# Designing a minibinder for an archaeal TrmB-domain protein

The target is an archaeal protein containing the N-terminal domain of the transcription regulator TrmB.

Target sequence: MEGEERRKEDLPGEKESKAEEKVETIPIGSPLHVSPSLKSLLRCFYGLNQLEVEIFMYLLKNGPKKVKVLAQKFDRDYSVVYRALKTLCELGIVEKKSQREGIGRPYHLYKTIEEHLLKDKLNEIAKTWQERVHEVLHNIQ

Starting minibinder, 65 residues: MDELEEIEKLLARFSGVPGSEAYELYEELKKFYEELQAGELDEDEAEEIVDKMDELIKEIKAKLS

Folding the sequences together gives this model.
Amino acid sequence: MEGEERRKEDLPGEKESKAEEKVETIPIGSPLHVSPSLKSLLRCFYGLNQLEVEIFMYLLKNGPKKVKVLAQKFDRDYSVVYRALKTLCELGIVEKKSQREGIGRPYHLYKTIEEHLLKDKLNEIAKTWQERVHEVLHNIQ
Amino acid sequence: MDELEEIEKLLARFSGVPGSEAYELYEELKKFYEELQAGELDEDEAEEIVDKMDELIKEIKAKLS
Repeated sequence: MEGEERRKEDLPGEKESKAEEKVETIPIGSPLHVSPSLKSLLRCFYGLNQLEVEIFMYLLKNGPKKVKVLAQKFDRDYSVVYRALKTLCELGIVEKKSQREGIGRPYHLYKTIEEHLLKDKLNEIAKTWQERVHEVLHNIQ
Repeated sequence: MDELEEIEKLLARFSGVPGSEAYELYEELKKFYEELQAGELDEDEAEEIVDKMDELIKEIKAKLS
């Protein structure tokens, strides 16, 4: 009596696993081969384009800057950089600070929000994201 | 530079010719762009110019659609 391979024993566990859980386990594939970075979190959570995320990271590292300085740094038109900063301000992660020196014309500096506030906002979004993923998985038809 | 390029492509694609309303608006947009690039504006003036340019771009796109 030659030995049979144990192929048919490999299937029962998979069947029972699926039947016992009302929610299917979804493969965690695409973003998990890459460790989260601040850049990747900002792009994912806020939907930033490449320029917007690079400007944010630059401000975070280098402090407040004028639009003109950023436009020169990134070799982009003033209008493009201004629109990127406007989006970052609308999202609440960059602040516009108006300055006046004497009776001269005002100028504007752009800076990131305080680090602890940024962390709080990102944690809140991550929590919301987890809840939304859970809802999507429960509603798979 | 790269900002005007999008509008110029739309004009070429949708037959925006000299004398048309879309082309006249493009000429105005180009003047604002050149004023902005000259670097002589303070930041409030520059922001106002960009906002005006955005309005013109919307109008050009509407004329070409």

The site centers on a target helix bearing aromatic Y78 and Y82, polar S79, and basic R83 and K86. Nearby lie the target's loop residues D77 and R105 and strand residues K96, Y107, H108 and Y110. The three-helix binder meets this surface mainly through its acidic helix 3.

All structures and outcomes here are predicted, not measured. Each round mutates the best design so far, and its mutations carry forward only if the variant ranks higher.

## Round 1

Problem: What does A46R/E47M/V50G, in binder helix 3, do?

Solution: The variant ranks lower and cannot be placed reliably. Originally, binder A46 and V50 rest against target Y78, while binder E47 bonds to target K96 and Y110. Arginine may crowd the interface, methionine cannot form a salt bridge, and glycine removes packing surface, so any could be responsible.

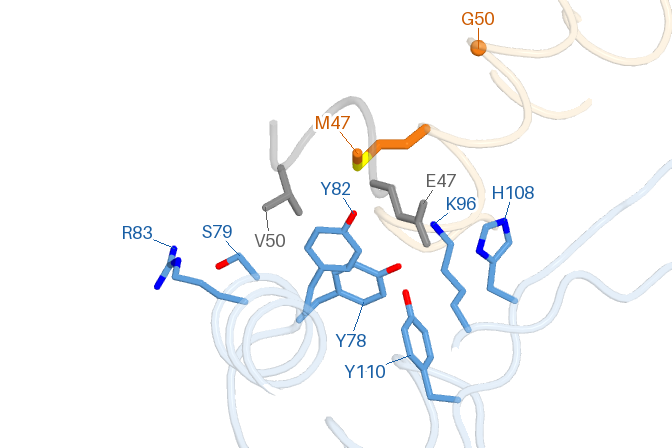
E47M/V50G near target Y78, Y82, K96 and Y110, with old side chains gray, new ones orange and target residues blue. Here and below, any dashes link polar atoms that lie close in one sampled model; the discussion ignores those that don't recur across predictions.

## Round 2

Problem: How does E3Y/E43Q, in binder helices 1 and 3, fare?

Solution: It underperforms in silico, with an uncertain position. Binder E3 had bonded to target S79 and R83, and binder E43 to the backbone of target H108. Both replacements remove negative charge, which may suit this largely basic site poorly.

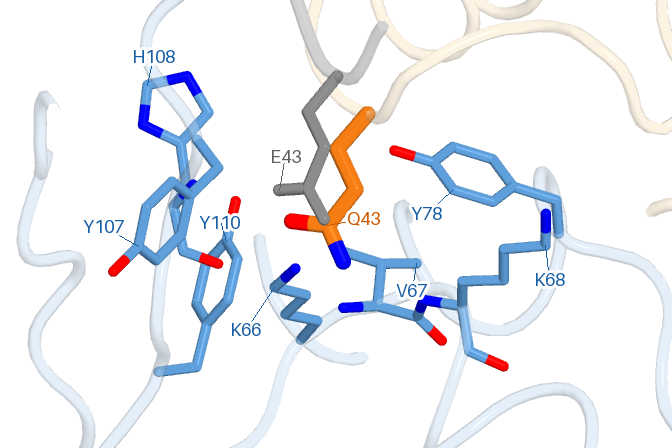
E43Q near target Y107 and H108, with the variant overlaid on the earlier pose.

## Round 3

Problem: What follows from L36I/D51E, in binder helices 2 and 3?

Solution: Computed binding is about level, so neither is kept. Binder I36 retains leucine's contact with target Y78 but not S79. Binder E51 preserves the salt bridge to target K86 and adds a hydrogen bond to Y82, while binder E45 loses target R105. Gains and losses may cancel.

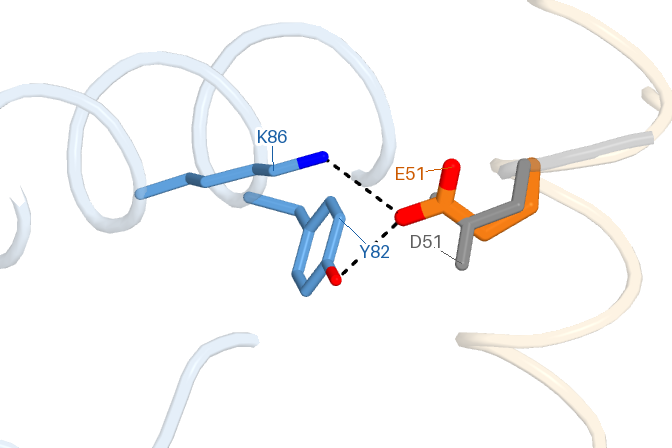
D51E beside target Y82 and K86.

## Round 4

Problem: What happens when E43F/E47Y puts aromatic rings on binder helix 3?

Solution: The variant comes out behind in the prediction, without a dependable binding geometry. The glutamates already lay against target Y107 and Y82 while making polar bonds. Rings could offer packing, but probably cannot replace the bonds to target H108 and K96.

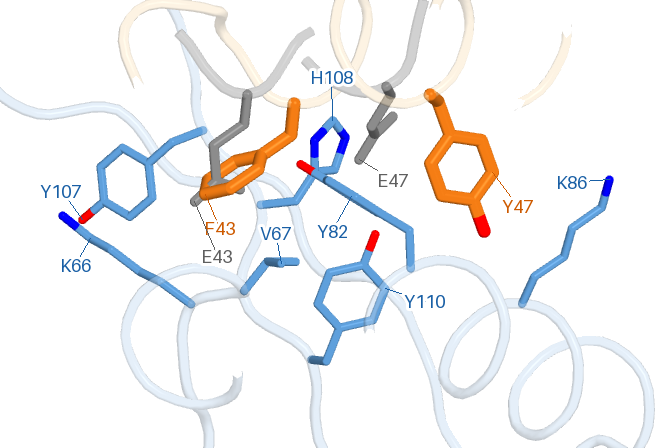
E43F/E47Y among target Y82, Y107, H108 and Y110.

## Round 5

Problem: Does shortening an acid in binder helix 1, with E3D, matter?

Solution: The ranking is essentially unchanged, and E3 stays. Aspartate keeps the salt bridge to target R83 but loses the hydrogen bond to S79, suggesting that bond is dispensable. Elsewhere, binder D2 gains target V80, while binder L36 and E45 lose target Y78 and R105, respectively.

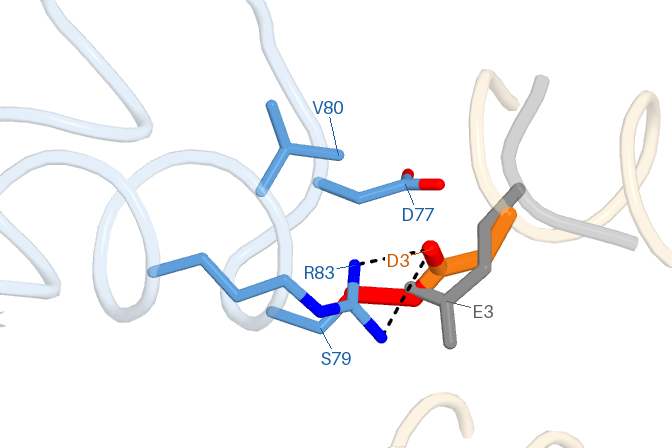
E3D near target S79, V80 and R83.

## Round 6

Problem: How does binder helix 3 respond to E43Y/A46V/D54Y?

Solution: Computed binding goes down, and the complex is unreliable. Binder E43 had contacted target Y107 and H108, and binder D54 had paired with target R83. Losing these acids may hurt, as may putting branched valine where alanine met target Y78.

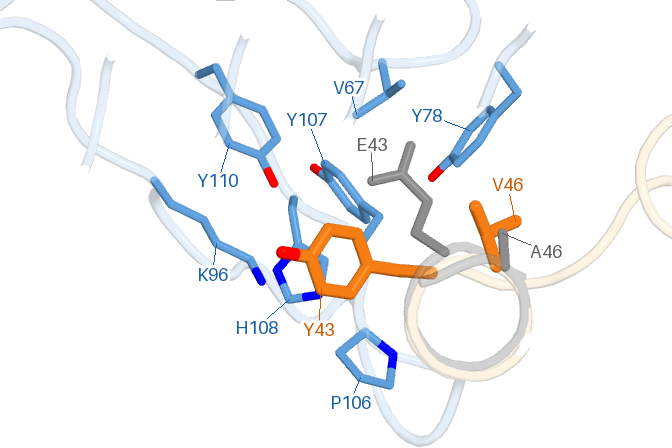
E43Y/A46V near target Y78, Y107 and H108, superimposed on the earlier pose.

## Round 7

Problem: What is the effect of D51T/D54V, further along binder helix 3?

Solution: The variant is predicted to bind more weakly, and its placement is unclear. The aspartates formed salt bridges with target K86 and R83, which neutral side chains cannot do. Threonine and valine also branch near the backbone and may sit poorly in a helix.

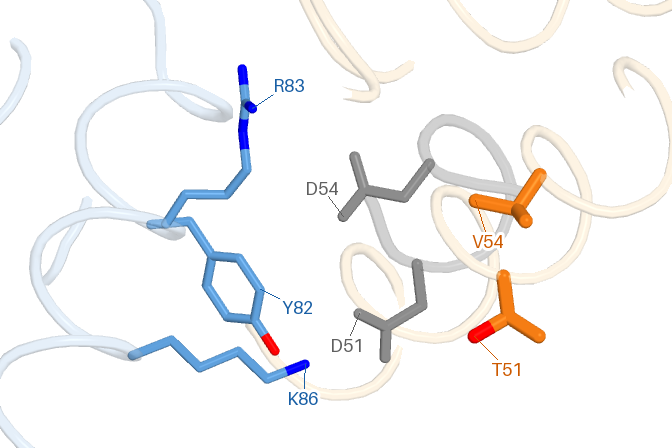
D51T/D54V beside target Y82, R83 and K86.

## Round 8

Problem: Where does E43Y/E47R, in binder helix 3, rank?

Solution: It ranks lower, with no trustworthy arrangement to inspect. Tyrosine replaces the acid bonded to target H108's backbone, and arginine reverses the charge that paired with target K96. Repulsion is plausible, though neither mutation is tested alone.

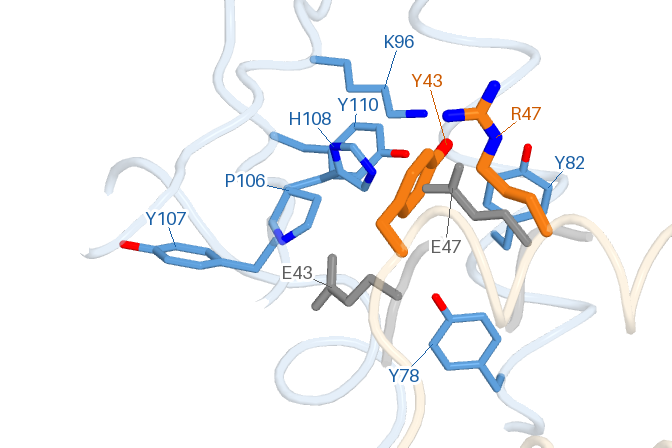
E43Y/E47R near target K96, Y107 and H108, overlaid on the earlier pose.

## Round 9

Problem: What does E6R/I7M/E43D, spanning binder helices 1 and 3, do?

Solution: It outperforms the start in silico, and all three mutations carry forward. Binder D43 keeps glutamate's contact with target Y107 and its bond to H108's backbone, and now also nestles against H108, as does binder E47. The shorter acid may allow a closer fit.

Neither binder position 6 nor 7 had a consistent partner. M7 still has none, and R6 approaches target R83, another positive charge. These contacts explain no gain, but the credit cannot be divided.

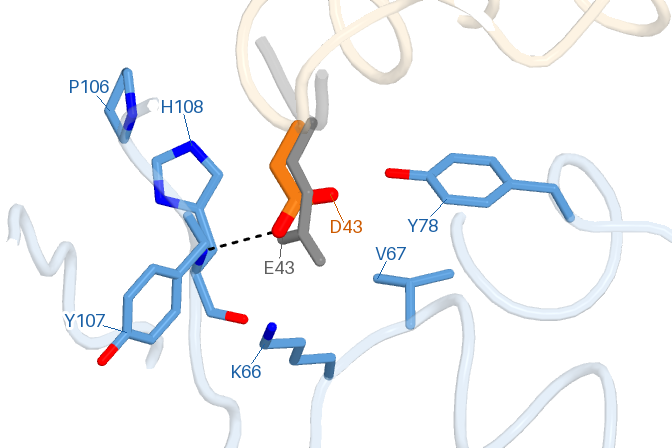
E43D beside target Y107 and H108.

## Round 10

Problem: How does R6K/D43E, in the same binder helices, compare?

Solution: It comes out behind in the prediction. Binder K6 avoids arginine's closeness to target R83, but binder E43 holds only target Y107, and both it and binder E47 lose contact with target H108. This supports a preference for the shorter acid, although R6K may contribute.

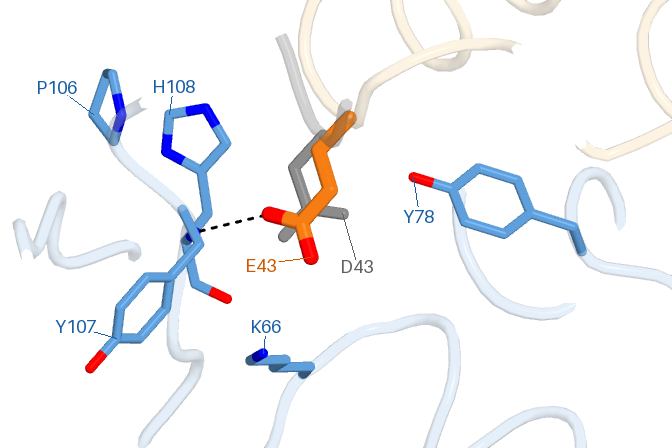
D43E near target Y107 and H108.

## Round 11

Problem: What comes of D43N/V50P/D51R in binder helix 3?

Solution: Computed binding goes down sharply, leaving no credible placement. Binder V50 had nestled among target Y78, S79, Y82 and R83, and proline probably disrupts the helix there. Binder D51, which engaged target Y82 and K86, has its charge reversed, while D43N neutralizes the acid beside target H108.

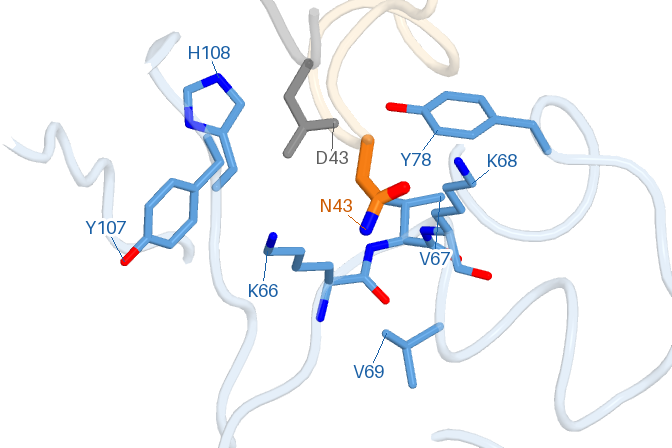
D43N near target Y107 and H108, superimposed on the earlier pose.

## Round 12

Problem: How does D2S/L10Y, in the binder's opening loop and helix 1, fare?

Solution: It ranks higher and becomes the best design so far. Binder D2 sat near the similarly negative target D77, which serine merely grazes. Binder Y10 reaches target L11, whereas leucine had no regular partner. Reduced repulsion and new packing could both help.

The binder also shifts: its L36 gains target S79 and Y82, its A46 and V50 leave target Y78, and its E47 leaves target H108.

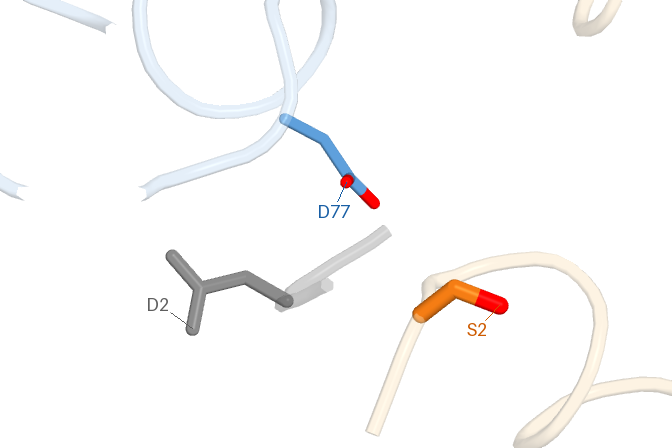
D2S beside target D77, with the old binder overlaid on the new pose.

## Round 13

Problem: What does Q37E/D44L/S65Q do in binder helix 2, helix 3 and the tail?

Solution: It underperforms in silico. Binder Q37 had touched target D77 and Y78 and bonded to Y78's backbone, whereas glutamate sets a negative charge beside D77. Binder L44 trades a hydrogen bond to target H108 for packing against P106 and H108, and binder position 65 remains unengaged. Other packing rearranges, but repulsion and lost hydrogen bonds are plausible costs.

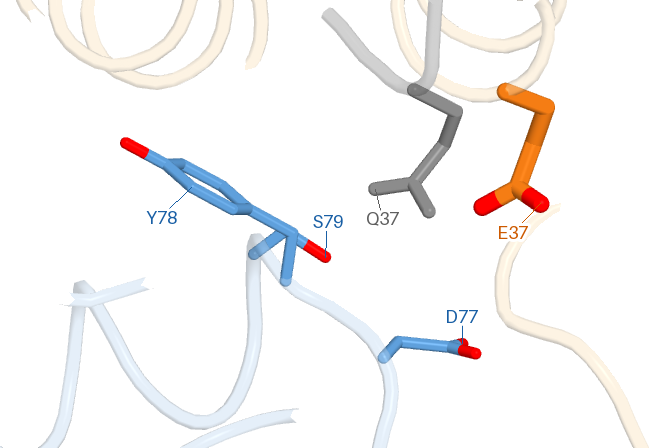
Q37E near target D77, Y78 and S79.

## Round 14

Problem: What about Q37K/M53Q, in binder helices 2 and 3?

Solution: The variant is predicted to bind more weakly. Binder K37 loses glutamine's contacts without pairing with target D77, and neighboring binder Y33 and L36 lose packing too. Binder Q53 bonds to target R83, which methionine only brushed, but this and new packing elsewhere apparently cannot compensate.

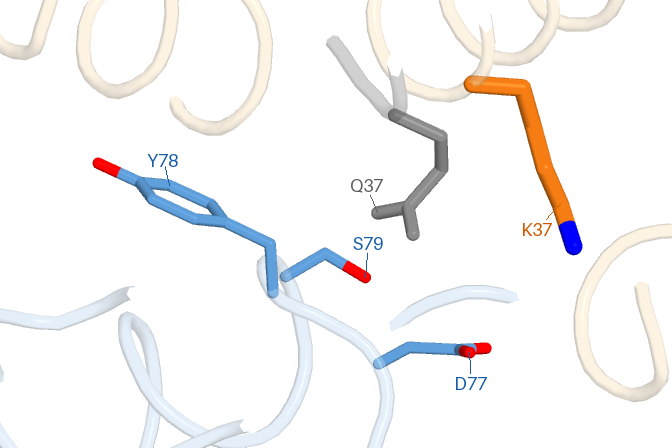
Q37K beside target D77, Y78 and S79.

## Round 15

Problem: Where does Q37H/D54K/K61V, also in binder helices 2 and 3, rank?

Solution: It ranks far lower, and its docking is uncertain. D54K turns the salt-bridge partner of target R83 positive, a likely source of repulsion. Binder Q37's contacts with target D77 and Y78, and binder K61's with target L11, may also suffer.

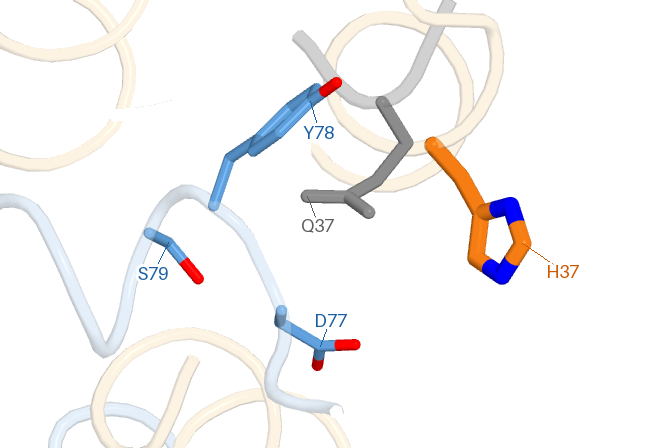
Q37H near target D77 and Y78, overlaid on the earlier pose.

## Round 16

Problem: What follows from G39Q/E45L/A46K, in binder helix 3 and the preceding loop?

Solution: The variant comes out far behind in the prediction, with no reliable complex. Binder G39 had skimmed target Y78, binder A46 lay against target Y82, and binder E45 had no lasting contact. Enlarging the two small residues may crowd the tyrosines, and the more positive charge may also hurt.

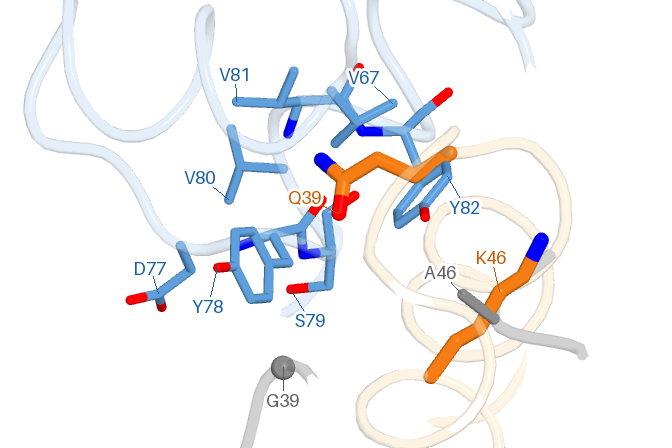
G39Q/A46K near target Y78 and Y82, superimposed on the earlier pose.

## Round 17

Problem: What does D51E alone do in binder helix 3?

Solution: Computed binding goes up, and E51 is kept. The longer acid retains the salt bridge to target K86 and adds a hydrogen bond to Y82. Binder A46 and V50 regain target Y78, while binder Q37 loses it and binder L36 leaves target Y82. Extra reach seems useful here, though the tie in round 3, alongside L36I, suggests that context matters.

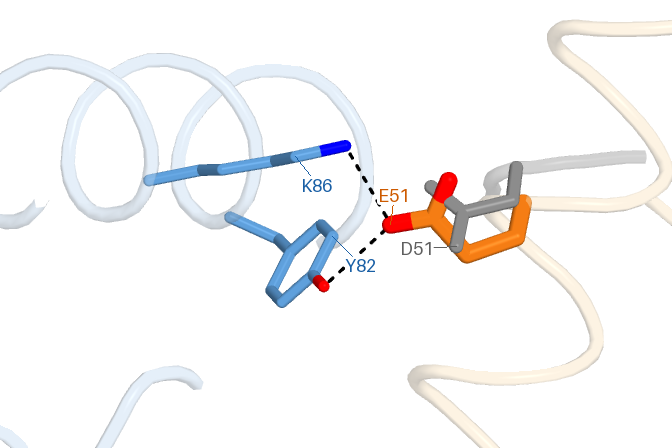
D51E with target Y82 and K86.

## Round 18

Problem: How does L29F/L36I, in binder helix 2, fare?

Solution: It is predicted to bind more tightly, and both mutations are kept. Binder position 36 touches target Y78 before and after, position 29 stays off the interface, and binder E47 regains target H108. Altered packing within the binder might help, but the contacts do not settle the cause.

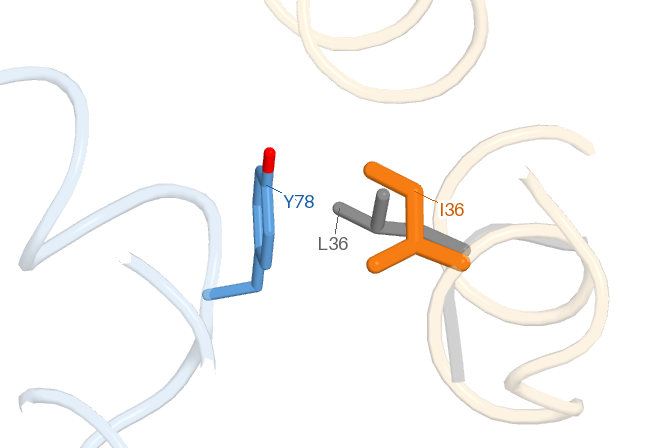
L36I beside target Y78, with the old binder overlaid on the new pose.

## What the target wants from a binder

The best design overall comes from round 18. It carries D2S/E6R/I7M/L10Y/L29F/L36I/E43D/D51E, ranks far higher than the start and has a confidently predicted interface.

Final sequence: MSELERMEKYLARFSGVPGSEAYELYEEFKKFYEEIQAGELDDDEAEEIVEKMDELIKEIKAKLS

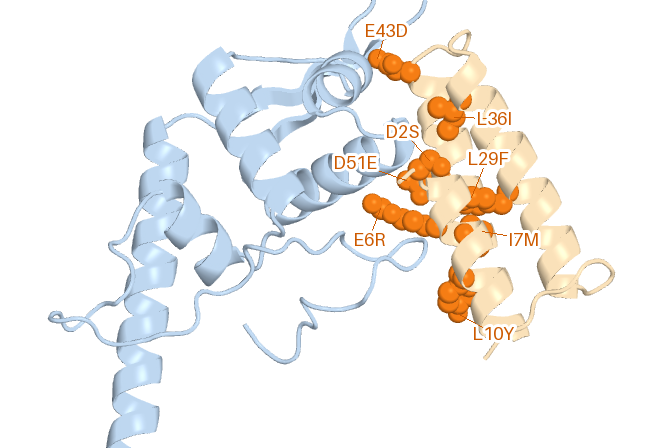
The final complex, with the target pale blue, the binder pale orange and side chains that differ from the start as orange spheres.

The predictions favor an acidic face matched to the target's basic residues. Binder E3 and D54 pair with target R83, binder D42 and E45 with target R105, binder E47 with target K96, and binder E51 with target K86. Length appears to matter too: the preferred binder has aspartate at 43, against target Y107 and H108, and glutamate at 51, reaching target Y82. Either acid is tolerated at binder position 3.

They also favor compact nonpolar side chains, binder I36, A46 and V50, around target Y78, with binder Y33 bonding to target D77. At the edge, binder M7, Y10 and I57 supply hydrophobic surface to the target's L11–G13 loop, and binder K61 pairs with target E14.

The predictions disfavor variants that neutralize or reverse the helix 3 acids, put charges at binder position 37, enlarge position 46, or place glycine or proline at 50. These mutations all came in combinations, so each warning is an inference.